# Interface edits in a minibinder against Burkholderia nitric oxide synthase

The target is nitric oxide synthase from Burkholderia.

Target sequence: MNASILILFGTESGNAEMVADDIAMCFAEKDMPSVVKSMADQAVDELEAVSFAIVVTSTYGEGDMPETTEPFYRALVAKRPDLASMRFAAFGLGDSSYENYNRAIDLLTEMLASCGATQIGETGRHNASKGMPANQVAVAWSQGILSILGK

Starting binder sequence: MLKIRPLMVFNKATKFLRSMVYKLKGEKRKRLANIMIENANFKNVEKVISIFKEVFGKVEVKRESKNILGARATEILTKEQVKKLIEKLKKV

Predicted structure:
Amino acid sequence: MNASILILFGTESGNAEMVADDIAMCFAEKDMPSVVKSMADQAVDELEAVSFAIVVTSTYGEGDMPETTEPFYRALVAKRPDLASMRFAAFGLGDSSYENYNRAIDLLTEMLASCGATQIGETGRHNASKGMPANQVAVAWSQGILSILGK
Amino acid sequence: MLKIRPLMVFNKATKFLRSMVYKLKGEKRKRLANIMIENANFKNVEKVISIFKEVFGKVEVKRESKNILGARATEILTKEQVKKLIEKLKKV
Repeated sequence: MNASILILFGTESGNAEMVADDIAMCFAEKDMPSVVKSMADQAVDELEAVSFAIVVTSTYGEGDMPETTEPFYRALVAKRPDLASMRFAAFGLGDSSYENYNRAIDLLTEMLASCGATQIGETGRHNASKGMPANQVAVAWSQGILSILGK
Repeated sequence: MLKIRPLMVFNKATKFLRSMVYKLKGEKRKRLANIMIENANFKNVEKVISIFKEVFGKVEVKRESKNILGARATEILTKEQVKKLIEKLKKV
């Protein structure tokens, strides 16, 4: 049996990949195994067969998407796959030294919803300028999502 | 507030070790070593990067924002390299 949860990360530095792996570990400890994959390696039309996805991306500088997030986002805009059967959760990394510090995940969330996907829980938000380290924020957020899923 | 950036560096090394164990049990993808620095302006950031380069050789360093920097090895790492990294970072 292949994993039932798809975790997609968008990153330039590797930081969002690290966070995606942490999230995968939280879910695996609750018997929900996953496949962790770069957005660069995911065709958006293949998402039509995905029942649950988690998307993780950082926001660069003044609100830019990472180099692996932007093409994935543009492909969603261009192809508009039918994601009505997909639920998703979203987590963003950022630094509020810039005003738009989680803009990338918000844009991605809006686009997935416009394709028909249903968001589970609230968007997780890491902020390097305030609060806990990225891994602690992501783990706490993951427990909240797992609780919503009955775990 | 904790000094989250030095803790984050050490937590990253420890978490990477946990990720290796998890991935070895069901690994579908190799992983390069990664350190996330969430206070890229602290005075020891260059020493942390130097240690990372010493242990892993070729390292890409990218700044995400004023406070966020990521450093990623460009080669597939070994468990011995991870152990050596953890030992050296404890001295920073």

All structures and binding effects are computed rather than measured, with variants judged by a model's score for the interface.

## The binder's strands and their polar contacts

Variant 1 applies R5L and S65T to the starting binder, the first baseline. Arg5 has no stable partner, while Ser65 hydrogen-bonds to target Asp95 and touches Tyr98. The variant ranks lower. Its placement is uncertain, leaving the cause open.

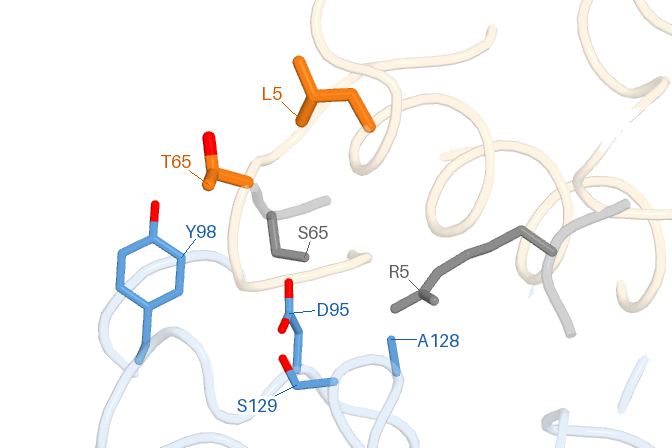
S65T and R5L overlaid on the baseline pose near target Asp95 and Tyr98, with old side chains gray, new ones orange and target residues blue. Throughout, dashed lines are the polar contacts of just the one model drawn; the text counts only contacts that most of the models share.

Variant 2 combines R18W, R31V and E64K. Arg18 touches target Met25, Arg31 pairs with target Asp21, and Glu64 hydrogen-bonds to target Ser13, Asn15 and Tyr60. The combination is computed to be unfavorable. No reliable complex emerges, perhaps because valine forfeits the salt bridge and lysine cannot accept hydrogen bonds as glutamate does.

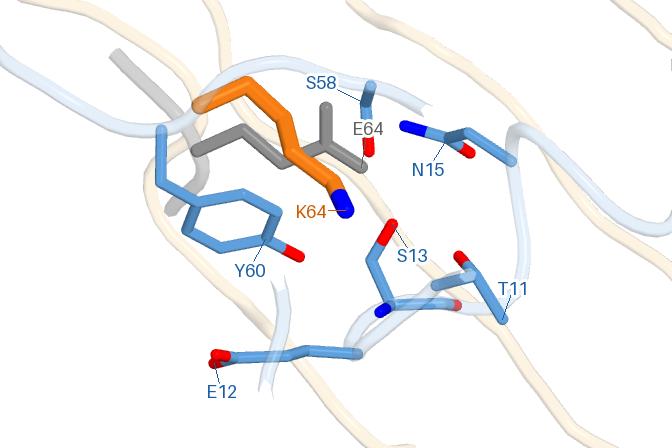
E64K on the baseline pose, with target Ser13, Asn15 and Tyr60.

Variant 3 carries K23R, R29K and N67L. Lys23 makes no lasting contact, Arg29 forms salt bridges with target Glu17 and Asp21, and Asn67 hydrogen-bonds to target Asp95 and Ser129. By the score, it is inferior. The binding geometry is unresolved, though losing the asparagine amide plausibly contributes.

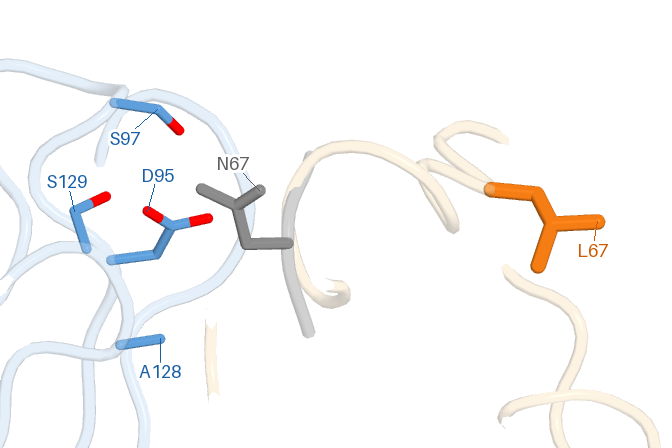
N67L on the baseline pose, with target Asp95 and Ser129.

In variant 4, R29Y, R63F and E64I replace the salt-bridging Arg29, the unengaged Arg63 and the hydrogen-bonding Glu64. The result ranks lower and cannot be placed reliably. Removing two charged groups that suit their polar partners is a likely cost.

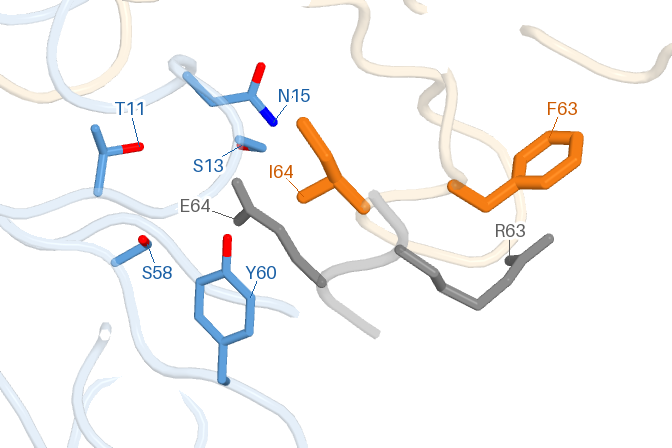
E64I and R63F on the baseline pose, near target Ser13, Asn15 and Tyr60.

Variant 5 pairs Y22I with E38V. Tyr22 rests on target Met25, and Glu38 hydrogen-bonds to target His126 and the Ala134 backbone. The pair is computed to be unfavorable. The pose is uncertain, but the shorter, nonpolar replacements may fail to keep these contacts.

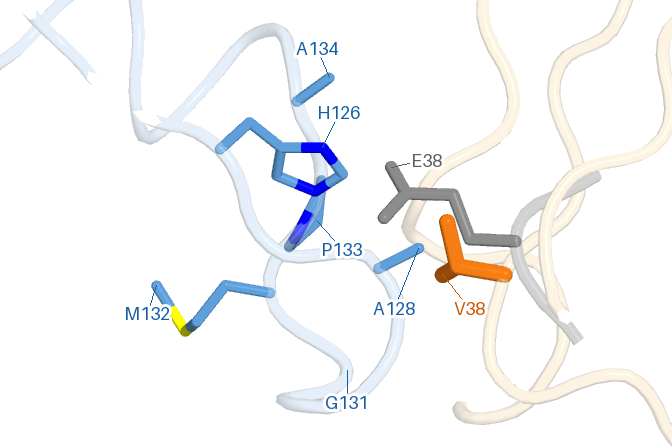
E38V with target His126, Pro133 and Ala134.

Variant 6 introduces R5Q, L7F and K62I. Of the old residues, only Lys62 consistently meets the target, at Glu12 and Ser13. The variant is inferior by the score and has no dependable pose. Removing a positive charge beside target Glu12 may contribute.

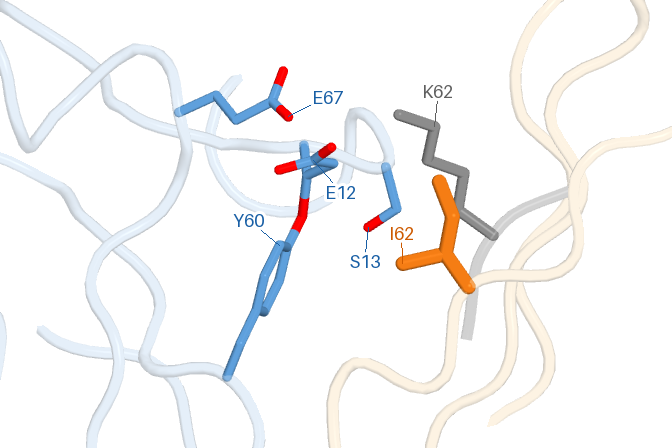
K62I with target Glu12, Ser13 and Glu67.

Variant 7 makes K12E, I35N and E64A. Lys12 and Ile35 only graze target Met18 and Asn15, respectively, whereas Glu64 sits among hydrogen-bond donors. It ranks lower, with its placement unresolved. Lysine, isoleucine and alanine at binder position 64 all lack the carboxylate, suggesting that this group matters, although none is tested alone.

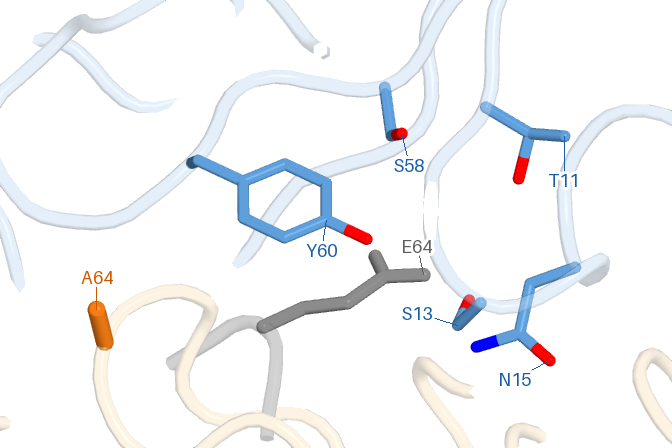
E64A on the baseline pose, with target Ser13, Asn15 and Tyr60.

Variant 8 neutralizes three side chains through R18M, K62M and R72Q. Arg18 touches target Met25, Lys62 lies against target Glu12, and Arg72 pairs with target Glu17. These edits are computed to be unfavorable. No clear arrangement emerges, and a poorer charge match to this acidic surface is a plausible reason.

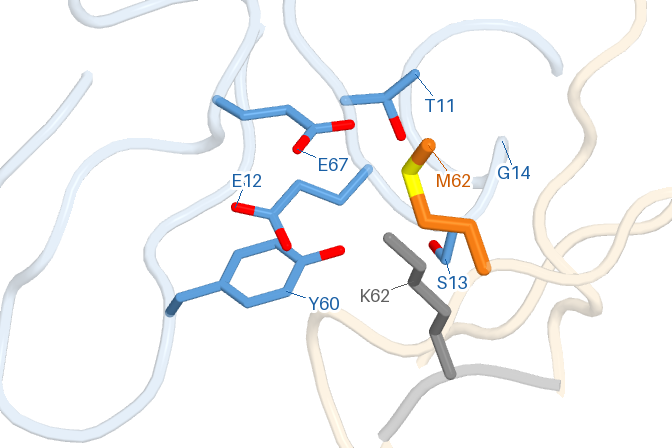
K62M on the baseline pose, with target Glu12, Ser13 and Glu67.

In variant 9, R5F changes a residue without a stable partner, and K62N shortens the one beside target Glu12 and Ser13. The design ranks lower and its orientation is uncertain. Polarity alone may not replace lysine's reach and charge, though R5F could also be responsible.

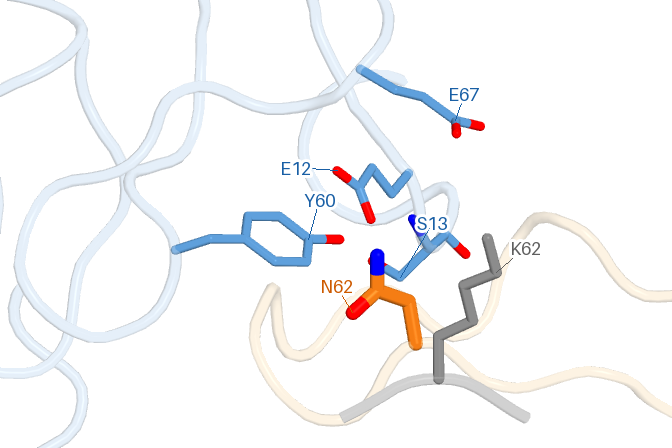
K62N on the baseline pose, with target Glu12, Ser13 and Glu67.

Variant 10 joins I4M with R29I. Ile4 has no persistent contact, while Arg29 touches target Val36 and pairs with Glu17 and Asp21. By the score, this variant is inferior. Its pose is unreliable, but the lysine, tyrosine and isoleucine variants together suggest that binder position 29 prefers arginine's long, forked, charged side chain.

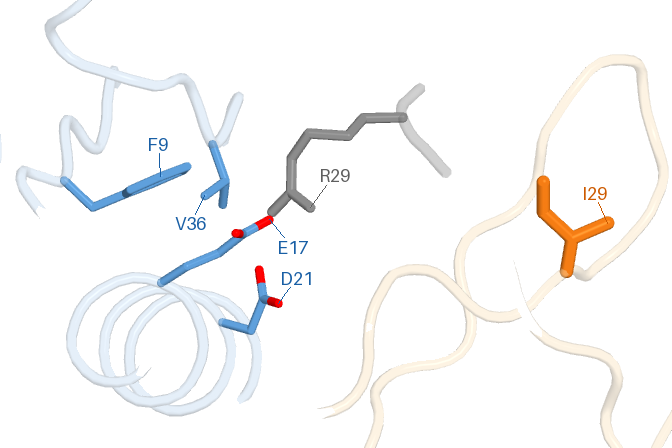
R29I on the baseline pose, with target Glu17, Asp21 and Val36.

## The loop facing target Asp95 and Ser97

Variant 11 carries S19V and K66P. Ser19 is a strand residue with no regular partner, and Lys66 lies in a loop against target Ser97. The variant ranks higher and becomes the baseline, carrying both edits forward. Pro66 touches target Ser97 and Tyr98, while Val19 stays unengaged. The binder shifts: its Lys3 pairs with target Glu17, Pro6 meets target Asp21 and Arg18 meets target Met18, while Asn34 releases target Gly14 and Asn15. Proline may stiffen the loop and valine may support the strand, but their effects are not separated.

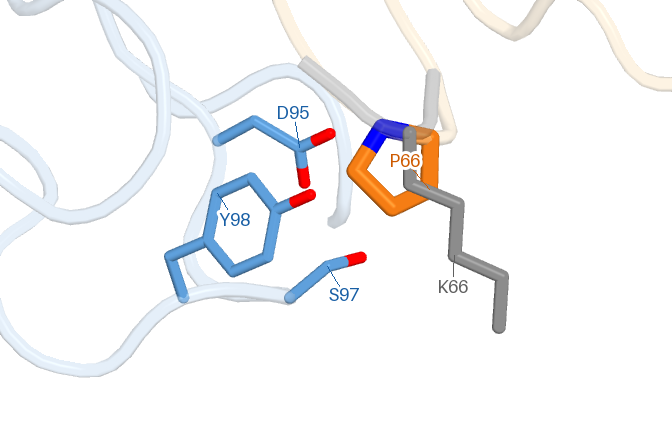
K66P with target Asp95, Ser97 and Tyr98.

Variant 12 adds L2E, M20V and N67H. Leu2 has no stable contact, Met20 lies against target Met18 and Asp21, and Asn67 hydrogen-bonds to target Asp95, Ser97 and Ser129. The set is computed to be unfavorable. His67 keeps the bonds to Asp95 and Ser97 but merely touches Ser129, and Val20 no longer reaches Asp21. Either loss could contribute.

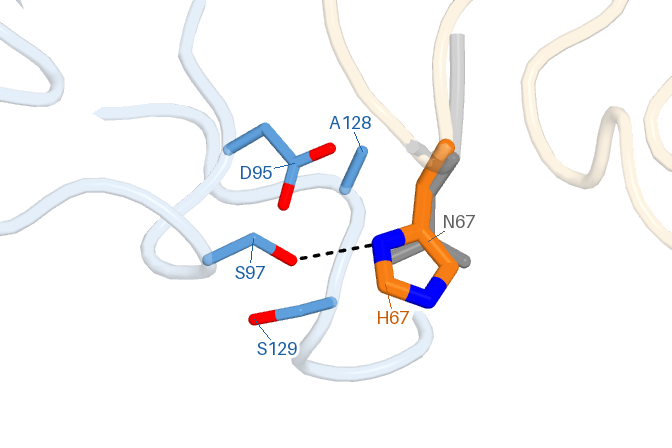
N67H with target Asp95, Ser97 and Ser129.

## The surface around target Asn15 and Ala128

Variant 13 combines R5F, M36H and P66V. Arg5 is unengaged, Met36 nestles against target Asn15, Met18 and Ala134, and Pro66 rests on target Ser97 and Tyr98. It ranks far lower, with no trustworthy placement. A looser loop or a poorly fitting histidine ring could explain the drop.

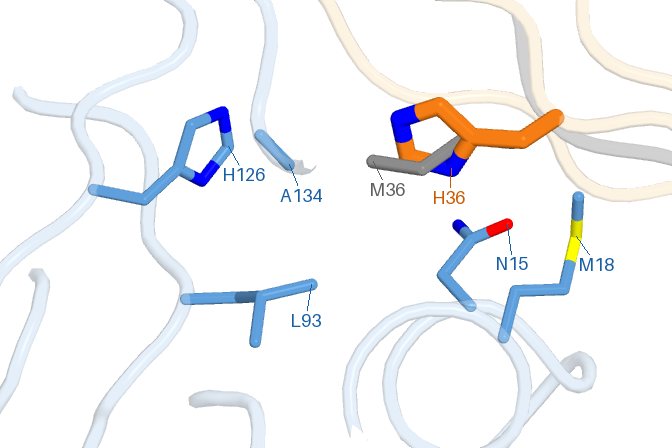
M36H with target Asn15, Met18 and Ala134.

Variant 14 makes M20H and I68E. Met20 contacts target Met18 and Asp21, and Ile68 covers target Gly94, Asp95 and Ala128. The variant is inferior by the score. His20 retains only Met18, while Glu68 keeps Ala128 and gains a hydrogen bond to target Asn15. Reduced packing, or a negative charge near target Asp95, may outweigh that new bond.

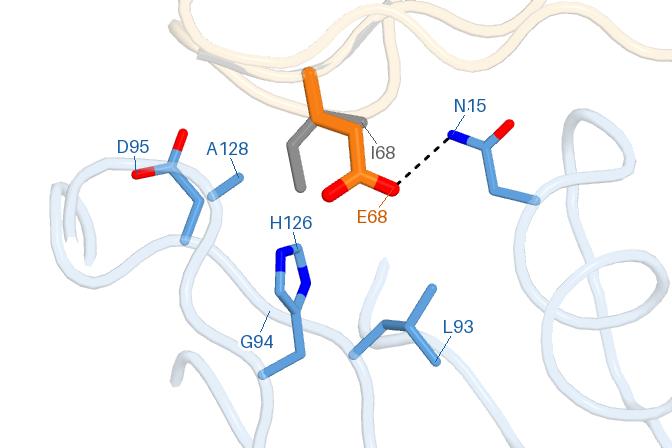
I68E with target Asn15, Asp95 and Ala128.

Variant 15 pairs M36Q with R72H. Met36 touches target Asn15, Met18 and Ala134, and Arg72 now hydrogen-bonds to the backbone of target Glu12 and Ser13. The pair is computed to be strongly unfavorable. Gln36 loses Ala134, and His72 only brushes Ser13. Histidine is probably too short to keep the backbone bonds, though its effect is not isolated.

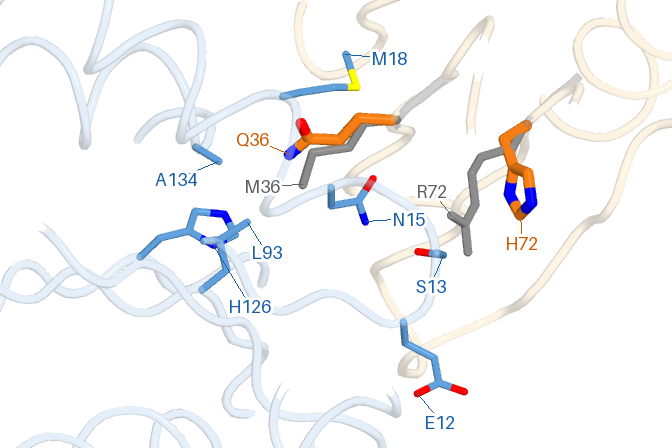
M36Q and R72H with target Glu12, Ser13, Asn15 and Met18.

In variant 16, N39A trims a residue that skims target Ala128, and P66I replaces the proline against target Ser97 and Tyr98. The design is far inferior by the score, and its pose is undetermined. Both variants that remove Pro66 fall steeply, consistent with a role for its rigid ring, although both carry other edits.

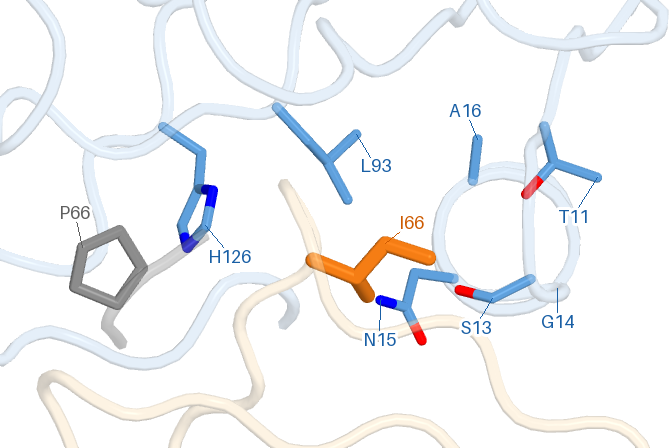
P66I on the baseline pose, with target Ser13, Asn15 and Leu93 among the residues drawn.

Variant 17 combines M36Q, F42E and V55A. Met36 touches target Asn15, Met18 and Ala134, whereas the helix residues Phe42 and Val55 have no lasting target contact. The variant ranks far higher and becomes the baseline. Gln36 only grazes target Asn135, and the helix positions remain unengaged. The binder repositions, so that Arg5 replaces Lys3 as the salt-bridge partner of target Glu17, which binder Leu7 also contacts. The edited residues' own contacts do not explain the gain, which may come from the new pose. Since M36Q also appears in variant 15, glutamine cannot be assumed to help by itself.

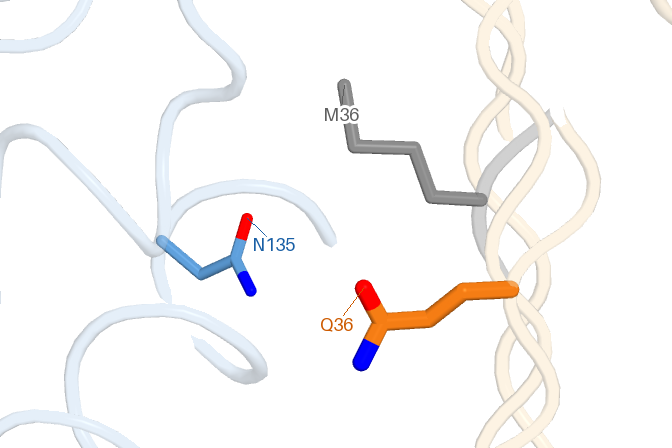
M36Q with target Asn135, the previous binder overlaid on the new pose.

## The complete interface

Variant 17 is the best design overall and is far superior to the start by the score. It carries S19V, M36Q, F42E, V55A and K66P, and its interface is predicted with confidence.

Final binder sequence: MLKIRPLMVFNKATKFLRVMVYKLKGEKRKRLANIQIENANEKNVEKVISIFKEAFGKVEVKRESPNILGARATEILTKEQVKKLIEKLKKV

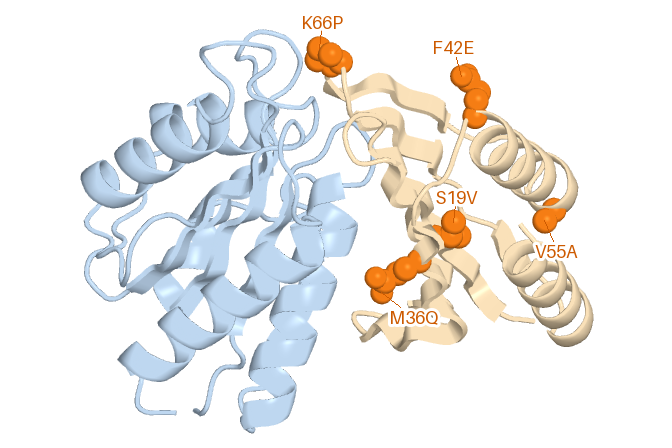
The final complex, with the target pale blue, the binder pale orange and side chains that differ from the start as orange spheres.

The predictions favor long, positive side chains opposite the target's acidic residues. Binder Arg5 and Arg29 pair with target Glu17, Arg18 with target Asp22, Arg31 with target Asp21 and Asp22, and Lys62 with target Glu12 and Glu67. Beside these salt bridges, the binder's nonpolar Leu7, Val9 and Met20 gather around target Met18.

Against the target's loops, the predictions favor specific hydrogen bonds. Binder Glu64 bonds to target Ser13 and Ser58, Arg72 reaches the backbone of target Glu12, and the small polar Ser65 and Asn67 hold target Asp95. Proline appears to suit binder position 66, against target Ser97 and Tyr98, and a nonpolar residue suits position 68, against target Ala128.

The predictions disfavor variants that replace the binder's Arg29, Lys62, Glu64, Pro66, Asn67 or Arg72, or put an acid at position 68, although every such edit comes with others. Positions without steady target contacts also deserve attention, since both favorable variants include edits there and both shift the modelled pose.